# Minibinder variants against a C-type lysozyme inhibitor domain-containing protein

The target is a C-type lysozyme inhibitor domain-containing protein from Sphingomonadales, or possibly one domain of it.

Target sequence: MRRALSATALLLLAACGQKTPEAPKTETPAAPPSLAKASRTVAYACEKDLPITAIYGTNAEGKPDVALIIRGDDFRLTPTDATPGTRFTTEYGLEPGYGLAWWEQPDGTVLLQQSLFKQINDPAAAETLRTCKEKTEPDGAAKK

Starting binder sequence: NRALRILRAKYPSPDSQQPLRMLARMRRKGFGKEEILRKISAMSEENRKAFLRIVTEYFALEAQ

Structure prediction before any mutation:
């Protein structure tokens, strides 16, 4: 008797090998997995004439992350739980003693924020330094 | 700055560059070692340990 794992049986893994061949052999010129992870570079225009370049990618855990280029400095932010939208934070912020946050809103704006280190993951404690919007120029979307 | 150049070469990963960039900004504002340690004391334990290592090595190189 092999109740191996079926036990799990129950599990819904489709035991019936659908005989659908997979992929019609069409050559999918899709890049092989060895290529670097996809990333997306977006240019933002922020209040008070501050340009920010954001490079969105995926961290080792499969979650999104972002690198921000602000005035020639590179800041690397990781996701945190916040609602609504998507919020990224780091303790290595613009000013000594403060962290930085990048909070995408559902309406397409993004808030550049700073907080004391212990409050960096609390959106209500953050100070919004700039409100930013994506520039709609094609170059920001076309190339990395 | 010779100390920063050495440390940037020694710690090339992006995660290590973040504390180096923050240290460089603090030094440009004139912060000494004691003030820097005070400013980072409230960081999470992981980041505080990483930053402390960088600060210790920086001031040792600067003293040479």
């Amino acid at each position: 008797m092999r109740r191996a794992l079926s036990a799990t049986a129950l599990l819904l893994l489709a035991a019936c090998g659908q005989k659908t061949p997979e992929a019609p052999k069409t050559e999918t010129p899709a890049a092989p997995p060895s290529l670097a992870k996809a990333s997306r570079t977006v240019a933002y225009a922020c209040e008070k004439d501050l340009p920010i370049t954001a490079i969105y990618g995926t961290n080792a855990e499969g979650k999104p992350d972002v690198a921000l280029i602000i005035r020639g400095d590179d800041f690397r932010l990781t996701p945190t739980d916040a609602t609504p939208g998507t919020r990224f934070t780091t303790e290595y912020g613009l000013e000594p003693g403060y962290g930085l946050a990048w909070w995408e809103q559902p309406d397409g704006t993004v808030l550049l924020q700073q907080s004391l280190f212990k409050q960096i993951n609390d959106p209500a404690a953050a100070e919004t330094l700039r409100t930013c919007k994506e520039k709609t120029e094609p170059d920001g979307a076309a190339k990395k | 700055n010779r100390a920063l150049r050495i440390l940037r070469a020694k710690y090339p990963s992006p995660d290590s560059q973040q504390p180096l960039r923050m240290l460089a900004r603090m030094r440009r504002k004139g912060f000494g070692k004691e003030e820097i340690l005070r400013k980072i004391s409230a960081m999470s334990e992981e980041n505080r340990k990483a930053f402390l290592r960088i600060v210790t090595e920086y001031f040792a190189l600067e003293a040479q």

Every structure and every change in binding described here is predicted by computation rather than measured.

## M43L

The binder's loop residue M43 rests against the target's E91, Y92 and F117. What happens when leucine takes its place?

Result: Predicted binding is reduced, so the starting design remains the current lead. The mutant cannot be placed reliably on the target, which leaves its contacts unknown. Leucine is hydrophobic too, but it is shorter and branched, and may fit this spot less well than flexible methionine.

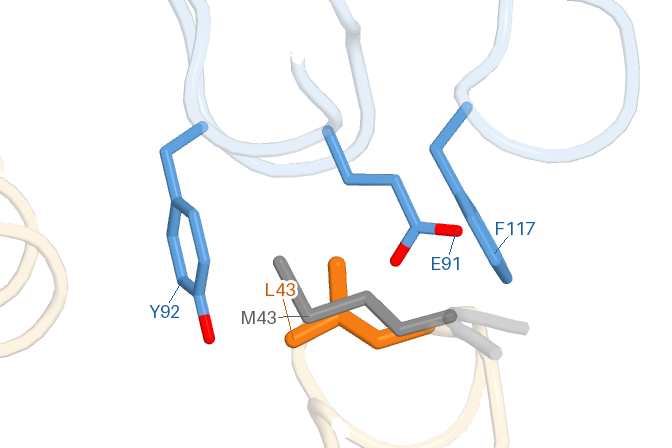
M43L beside target E91, Y92 and F117, with the old side chain in gray, the new one in orange and the target's residues in blue. These views use one predicted model apiece and draw its polar contacts as dashes; the text counts only contacts that most of the models share.

## A42G

A42, in the same binder loop, only grazes the target's F117 and K118. What does removing its methyl group do?

Result: The mutant outperforms the starting design in silico and becomes the current lead. Glycine grazes the same residues, so the contacts do not explain the gain. Its greater backbone freedom may help the loop settle against the target.

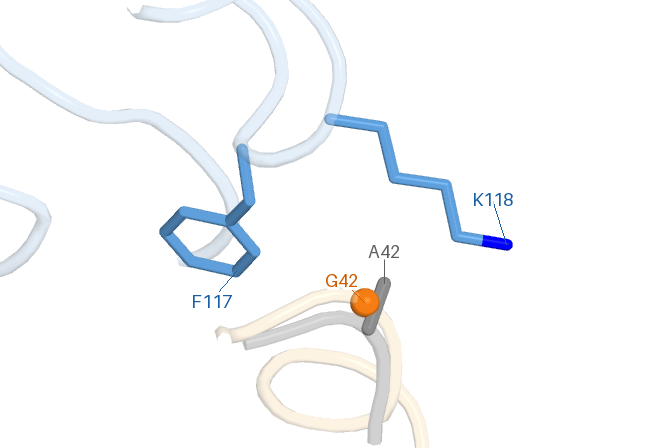
A42G, shown with target F117 and K118.

## N47L

On the binder's fourth helix, N47 hydrogen-bonds to target E91 and Y92 and leans on the tyrosine. How does leucine, similar in size but nonpolar, compare?

Result: Predicted affinity is lower, and N47 stays. Leucine lies against both target residues, but its side chain cannot form hydrogen bonds. The likely cost is the loss of those bonds, along with placing hydrocarbon beside a charged glutamate.

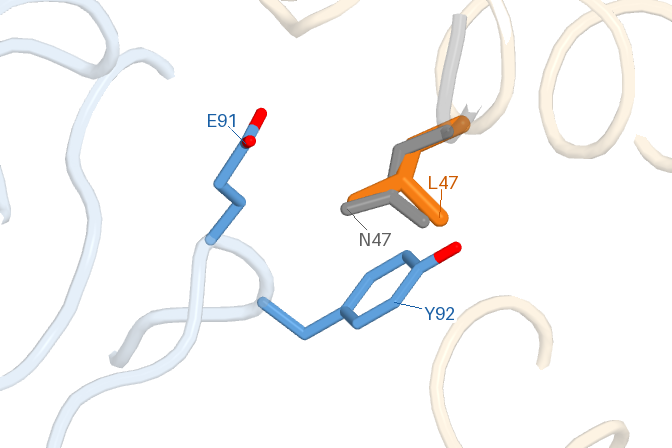
N47L next to target E91 and Y92.

## L20I

L20, on the binder's second helix, makes no lasting contact with the target. Does changing it to its isomer, isoleucine, matter?

Result: Predicted binding is improved, and the current lead is now L20I/A42G. I20 has no lasting contact either, but the binder's R25, farther along the helix, now meets target D73. The effect is probably indirect, perhaps a small shift in how the helix sits.

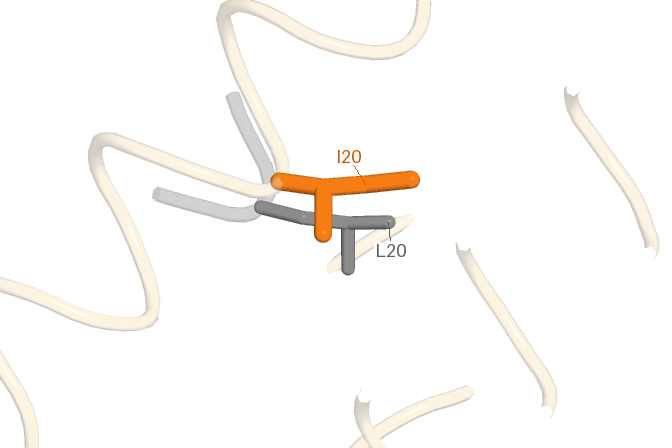
L20I, with no target residue near enough to be drawn.

## M26F

M26, also on the binder's second helix, lies against P96 in a target loop. What if it becomes phenylalanine?

Result: Predicted binding is essentially unchanged, and the current lead keeps methionine. Phenylalanine meets the same proline, which suggests that either nonpolar side chain covers it adequately.

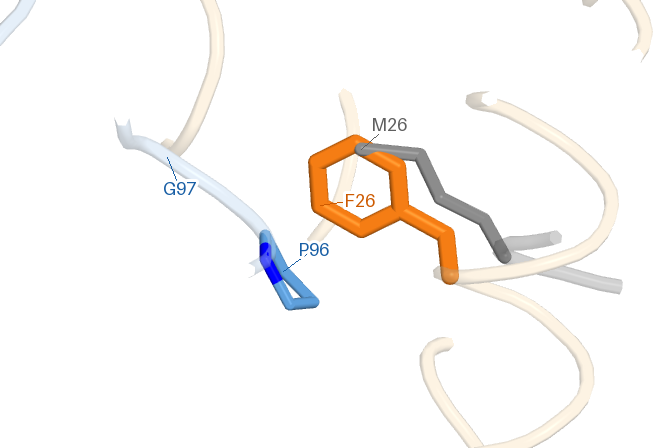
M26F with target P96 and G97.

## M43W

In the current lead, M43 still sits against target E91, Y92 and F117. How does the much larger tryptophan fare there?

Result: The mutant underperforms by a wide margin in silico and is dropped. No dependable bound arrangement emerges, so the new contacts cannot be described. The rigid indole may be unable to follow a surface that slender methionine can.

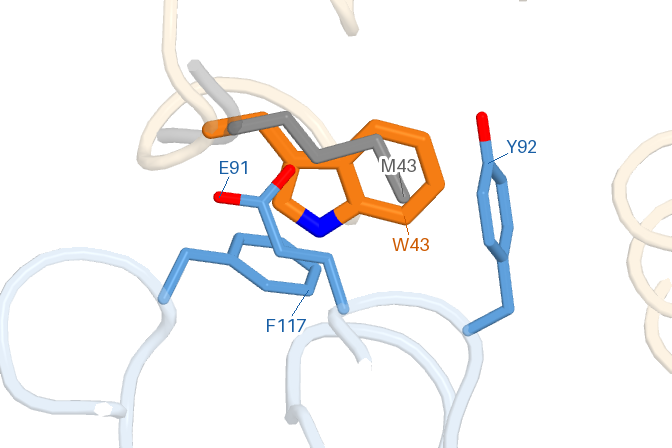
M43W laid onto the earlier design's pose, with target E91, Y92 and F117.

## F31Y

The binder's loop residue F31 contacts target P96. What comes of adding a hydroxyl to its ring?

Result: Predicted affinity is about the same, so F31 is retained. Tyrosine keeps the proline contact. Elsewhere, binder Q18 gains a hydrogen bond to the backbone of target D74 and a contact with target F75, while binder R25 forms a salt bridge with target D73. These additions bring no net benefit, and the ring common to both residues is probably what counts here.

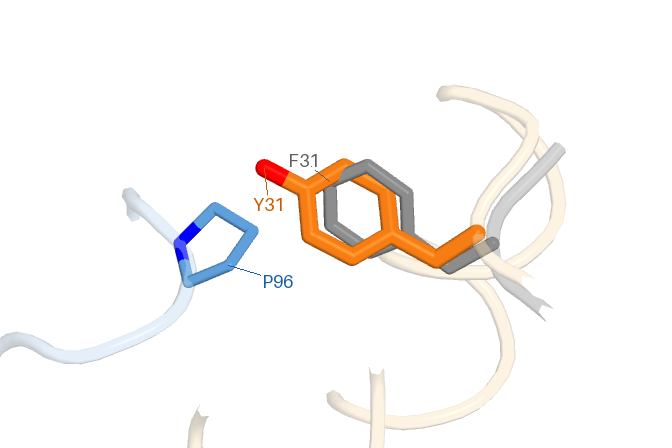
F31Y beside target P96.

## G42Y

G42 in the binder's loop lightly brushes target F117 and K118. What is the effect of putting tyrosine there?

Result: Predicted binding is sharply reduced, and glycine stays. For all its size, tyrosine still only brushes those residues, so the contacts offer little explanation. With glycine also ahead of alanine, the loop seems to need either minimal bulk or a backbone shape that glycine adopts most easily.

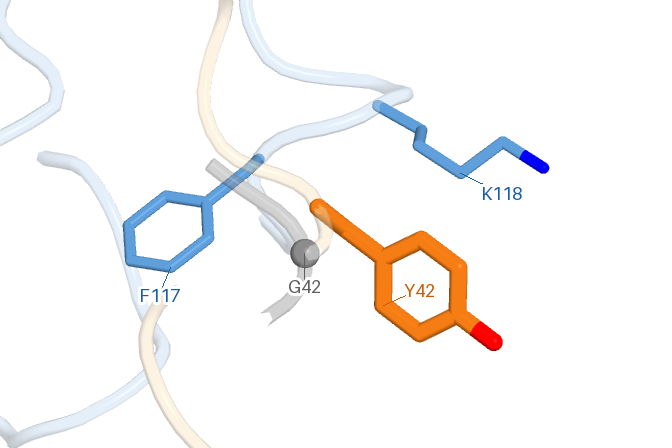
G42Y with target F117 and K118.

## Q18W

From the binder's second helix, Q18 hydrogen-bonds to the backbone of R76 in a target strand and rests against target R76 and Y92. How does tryptophan do in its place?

Result: Predicted affinity is far lower, and the replacement is set aside. Tryptophan spreads across target D74, F75, R76 and Y92, but the backbone hydrogen bond is gone. Wider contact apparently cannot make up for a well-placed amide that pairs with the strand.

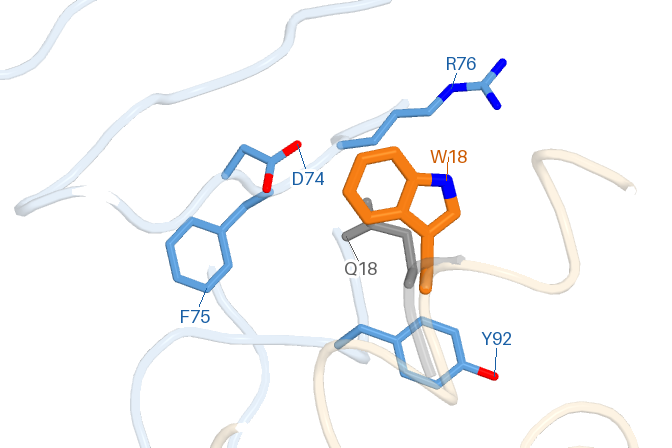
Q18W among target D74, F75, R76 and Y92.

## I40F

I40, on the binder's third helix, only just reaches target F117. What changes with phenylalanine?

Result: The mutant runs about level with the current lead in silico and is not carried forward. The ring settles against target P96, G97 and F117, and binder F51 gains firmer contact with target Y92. Any benefit from the added contact may be offset by the cost of accommodating the ring.

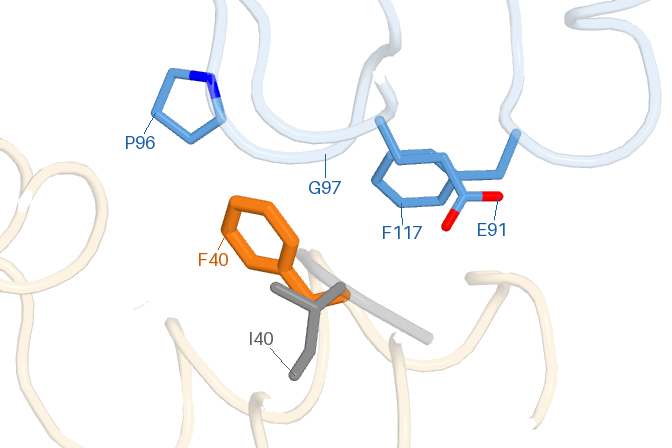
I40F, with the old binder laid onto the new pose and target E91, P96, G97 and F117 drawn.

## M43V

Binder M43 extends from its loop to target E91, Y92 and F117. What follows from shortening it to valine?

Result: Predicted binding is greatly reduced, so methionine is kept. The modelled complex is too uncertain to read contacts from. Valine branches close to the backbone and probably lacks both the reach and the flexibility of methionine.

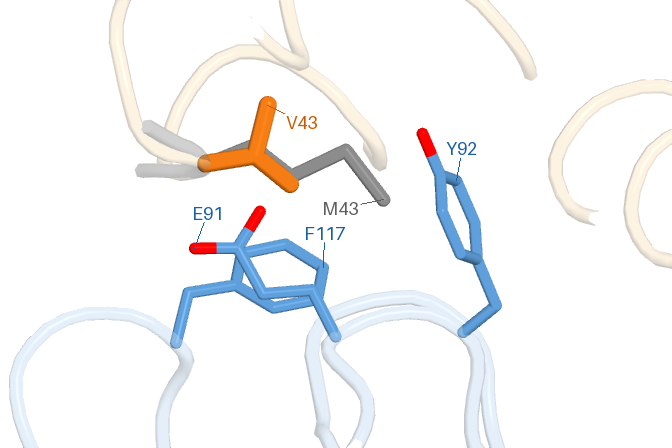
M43V with target E91, Y92 and F117.

## M43L on the L20I/A42G background

With L20I/A42G in place, binder M43 touches target E91, Y92 and F117, as it does in the starting design. How does leucine behave in this setting?

Result: Predicted affinity is much lower than for the current lead, which stands. Leucine contacts target E91 and F117 but loses Y92. Taken with valine and tryptophan, this suggests that a long, unbranched, adaptable side chain is needed to span the patch, and that hydrophobicity alone is not enough.

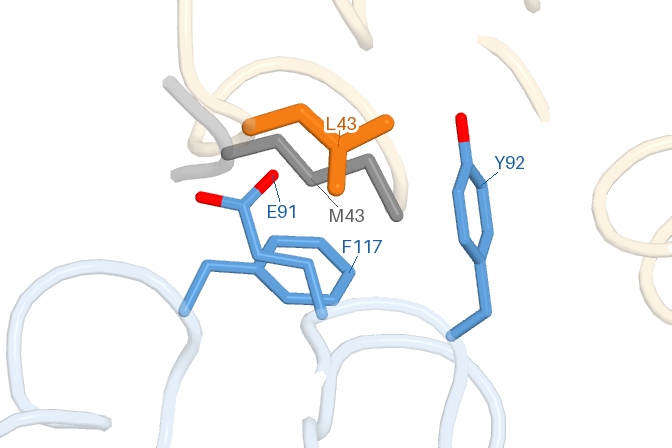
M43L in this background, alongside target E91, Y92 and F117.

## F51M

In the current lead, F51 on the fourth helix makes only glancing contact with target Y92. What happens if methionine replaces it?

Result: This mutant outperforms by a large margin in silico, making L20I/A42G/F51M the current lead. M51 nestles against target Y92, and binder M22 now reaches target F117. A flexible chain probably fits around the tyrosine better than a stiff ring does, which may let nearby side chains close in as well.

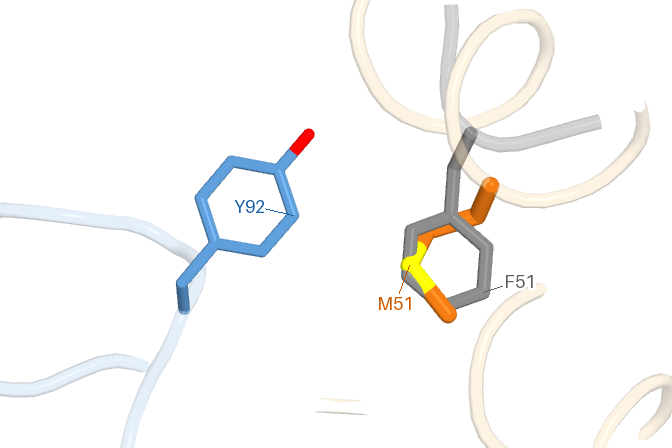
F51M next to target Y92.

## I40W

Binder I40 still skims target F117 from the third helix. What does tryptophan do at this position?

Result: Predicted binding is strongly reduced, and I40 remains. Tryptophan makes only faint contact with target G97 and F117. Binder M22 trades target F117 for G93, and binder K29 comes away from target P96. Since phenylalanine is tolerated in the preceding lead, tryptophan may exceed the available room and disturb the surrounding fit.

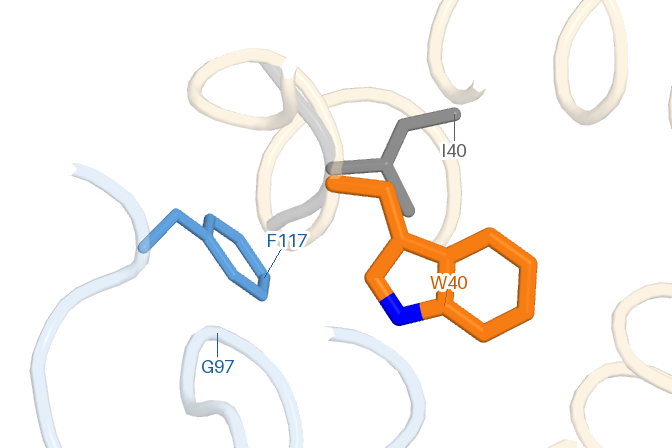
I40W with target G97 and F117.

## K39I

K39, on the binder's third helix, leans on target P96. How does uncharged, branched isoleucine compare?

Result: There is no appreciable change in predicted affinity, and the lysine stays. Isoleucine holds the proline contact and adds one with target F117. Neither the positive charge nor the extra nonpolar contact appears to be decisive.

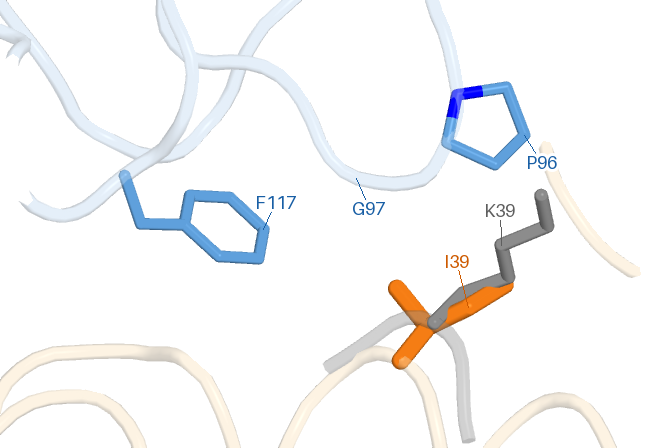
K39I near target P96, G97 and F117.

## I40V

Binder I40 has only a marginal contact with target F117. Does trimming it by one carbon, to valine, make a difference?

Result: Predicted binding is effectively unchanged, as is the current lead. Valine's contact with F117 is just as marginal. The position seems to contribute little directly, accepting hydrophobic side chains that stop short of tryptophan's bulk.

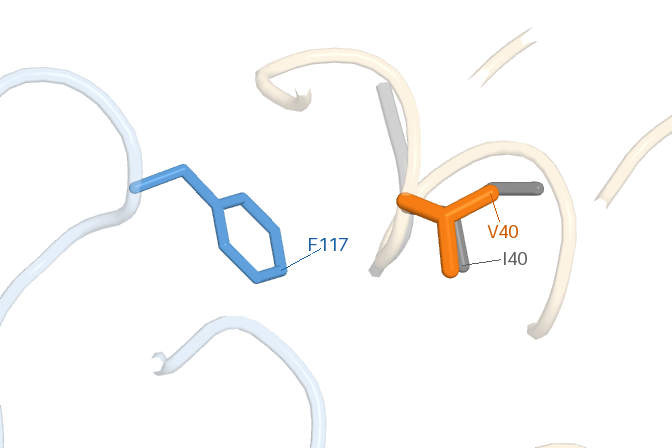
I40V beside target F117.

## F31G

The binder's loop residue F31 lies against target P96. What if glycine removes the side chain altogether?

Result: The mutant underperforms the current lead in silico and is not kept. Glycine has no persistent contact with the target. Because tyrosine serves about as well as phenylalanine, the likely loss is an aromatic ring against the proline, though a looser binder loop could also contribute.

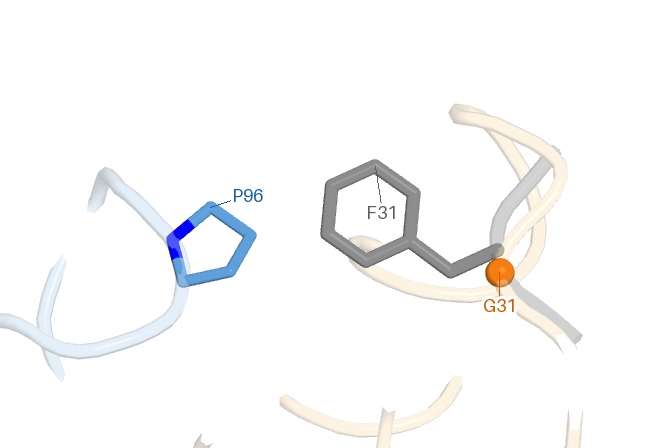
F31G with target P96.

## K39A

The long side chain of binder K39 reaches target P96. What is the effect of cutting it back to alanine?

Result: Predicted affinity holds about steady, and the replacement is not adopted. Alanine only skims target P96, G97 and F117, while binder N47 picks up closer contact with target E91. With lysine, isoleucine and alanine all performing similarly, this position probably bears little of the load.

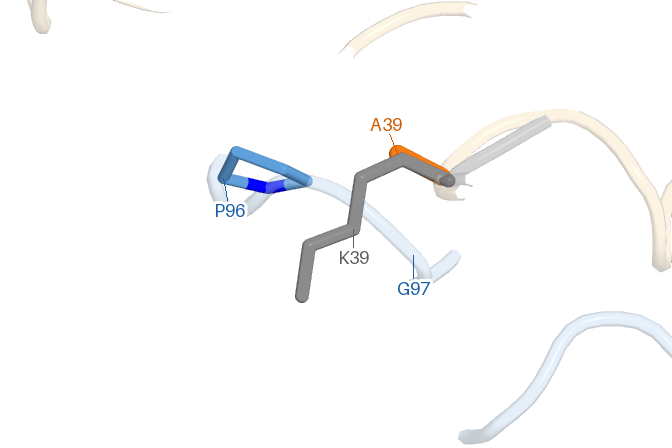
K39A next to target P96 and G97.

## P19F

P19, on the binder's second helix, sits against target Y92. How does the design respond to phenylalanine there?

Result: Predicted binding is much reduced, and proline is retained. Phenylalanine still meets Y92, and binder R21 gains a hydrogen bond to the backbone of target D74. However, binder M22 leaves target F117, and target D73 loses both its contact with binder R25 and its salt bridge with binder R28. Exchanging compact, rigid proline for a large ring may shift the helix, with effects several turns away.

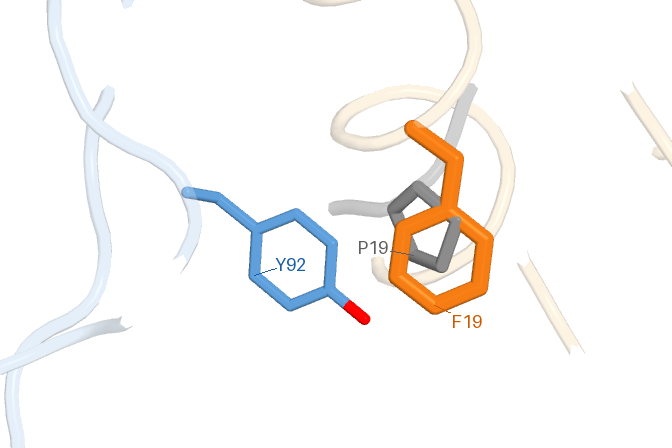
P19F beside target Y92.

## L20I/A42G/F51M

The best design of the series is L20I/A42G/F51M. Its predicted affinity is far higher than that of the starting design, and its interface is modelled with confidence.

Final binder sequence: NRALRILRAKYPSPDSQQPIRMLARMRRKGFGKEEILRKISGMSEENRKAMLRIVTEYFALEAQ

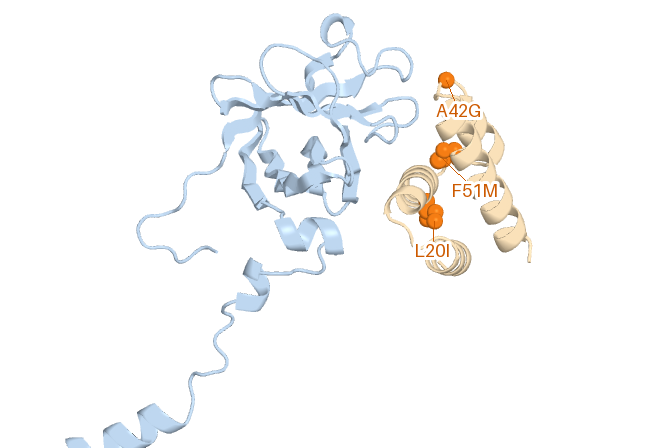
The whole final complex, with the target in pale blue, the binder in pale orange and the side chains that differ from the start as orange spheres.

## What does this target want from a binder?

The predictions favor a close, adaptable fit around the target's loop residues E91, Y92 and F117. On the binder, that means methionine at 43 and 51, compact proline at 19 and glycine at 42. Binder M22 also lies against Y92 and F117, although no mutant tests it. Isoleucine is preferred over leucine at binder position 20, apparently for an indirect reason.

They also favor polar side chains where the target offers hydrogen bonds: binder Q18 for the backbone of target R76, and binder N47 for target E91 and Y92. In the final model, binder S44 also hydrogen-bonds to target E91, and binder R28 and K29 form salt bridges with target D73 and E95 respectively, though these positions are untested.

Against target P96, an aromatic ring at binder position 31 is favored, and methionine or phenylalanine serves at 26. Binder positions 39 and 40 allow some variety, but added contact there brings no predicted gain.

The replacements to avoid, by these predictions, are tryptophan at binder positions 18, 40 or 43, phenylalanine at 19, tyrosine at 42, leucine or valine at 43, leucine at 47 and glycine at 31. Across the series, matching the target's shape and keeping its hydrogen bonds satisfied appear to matter more than touching more of its surface.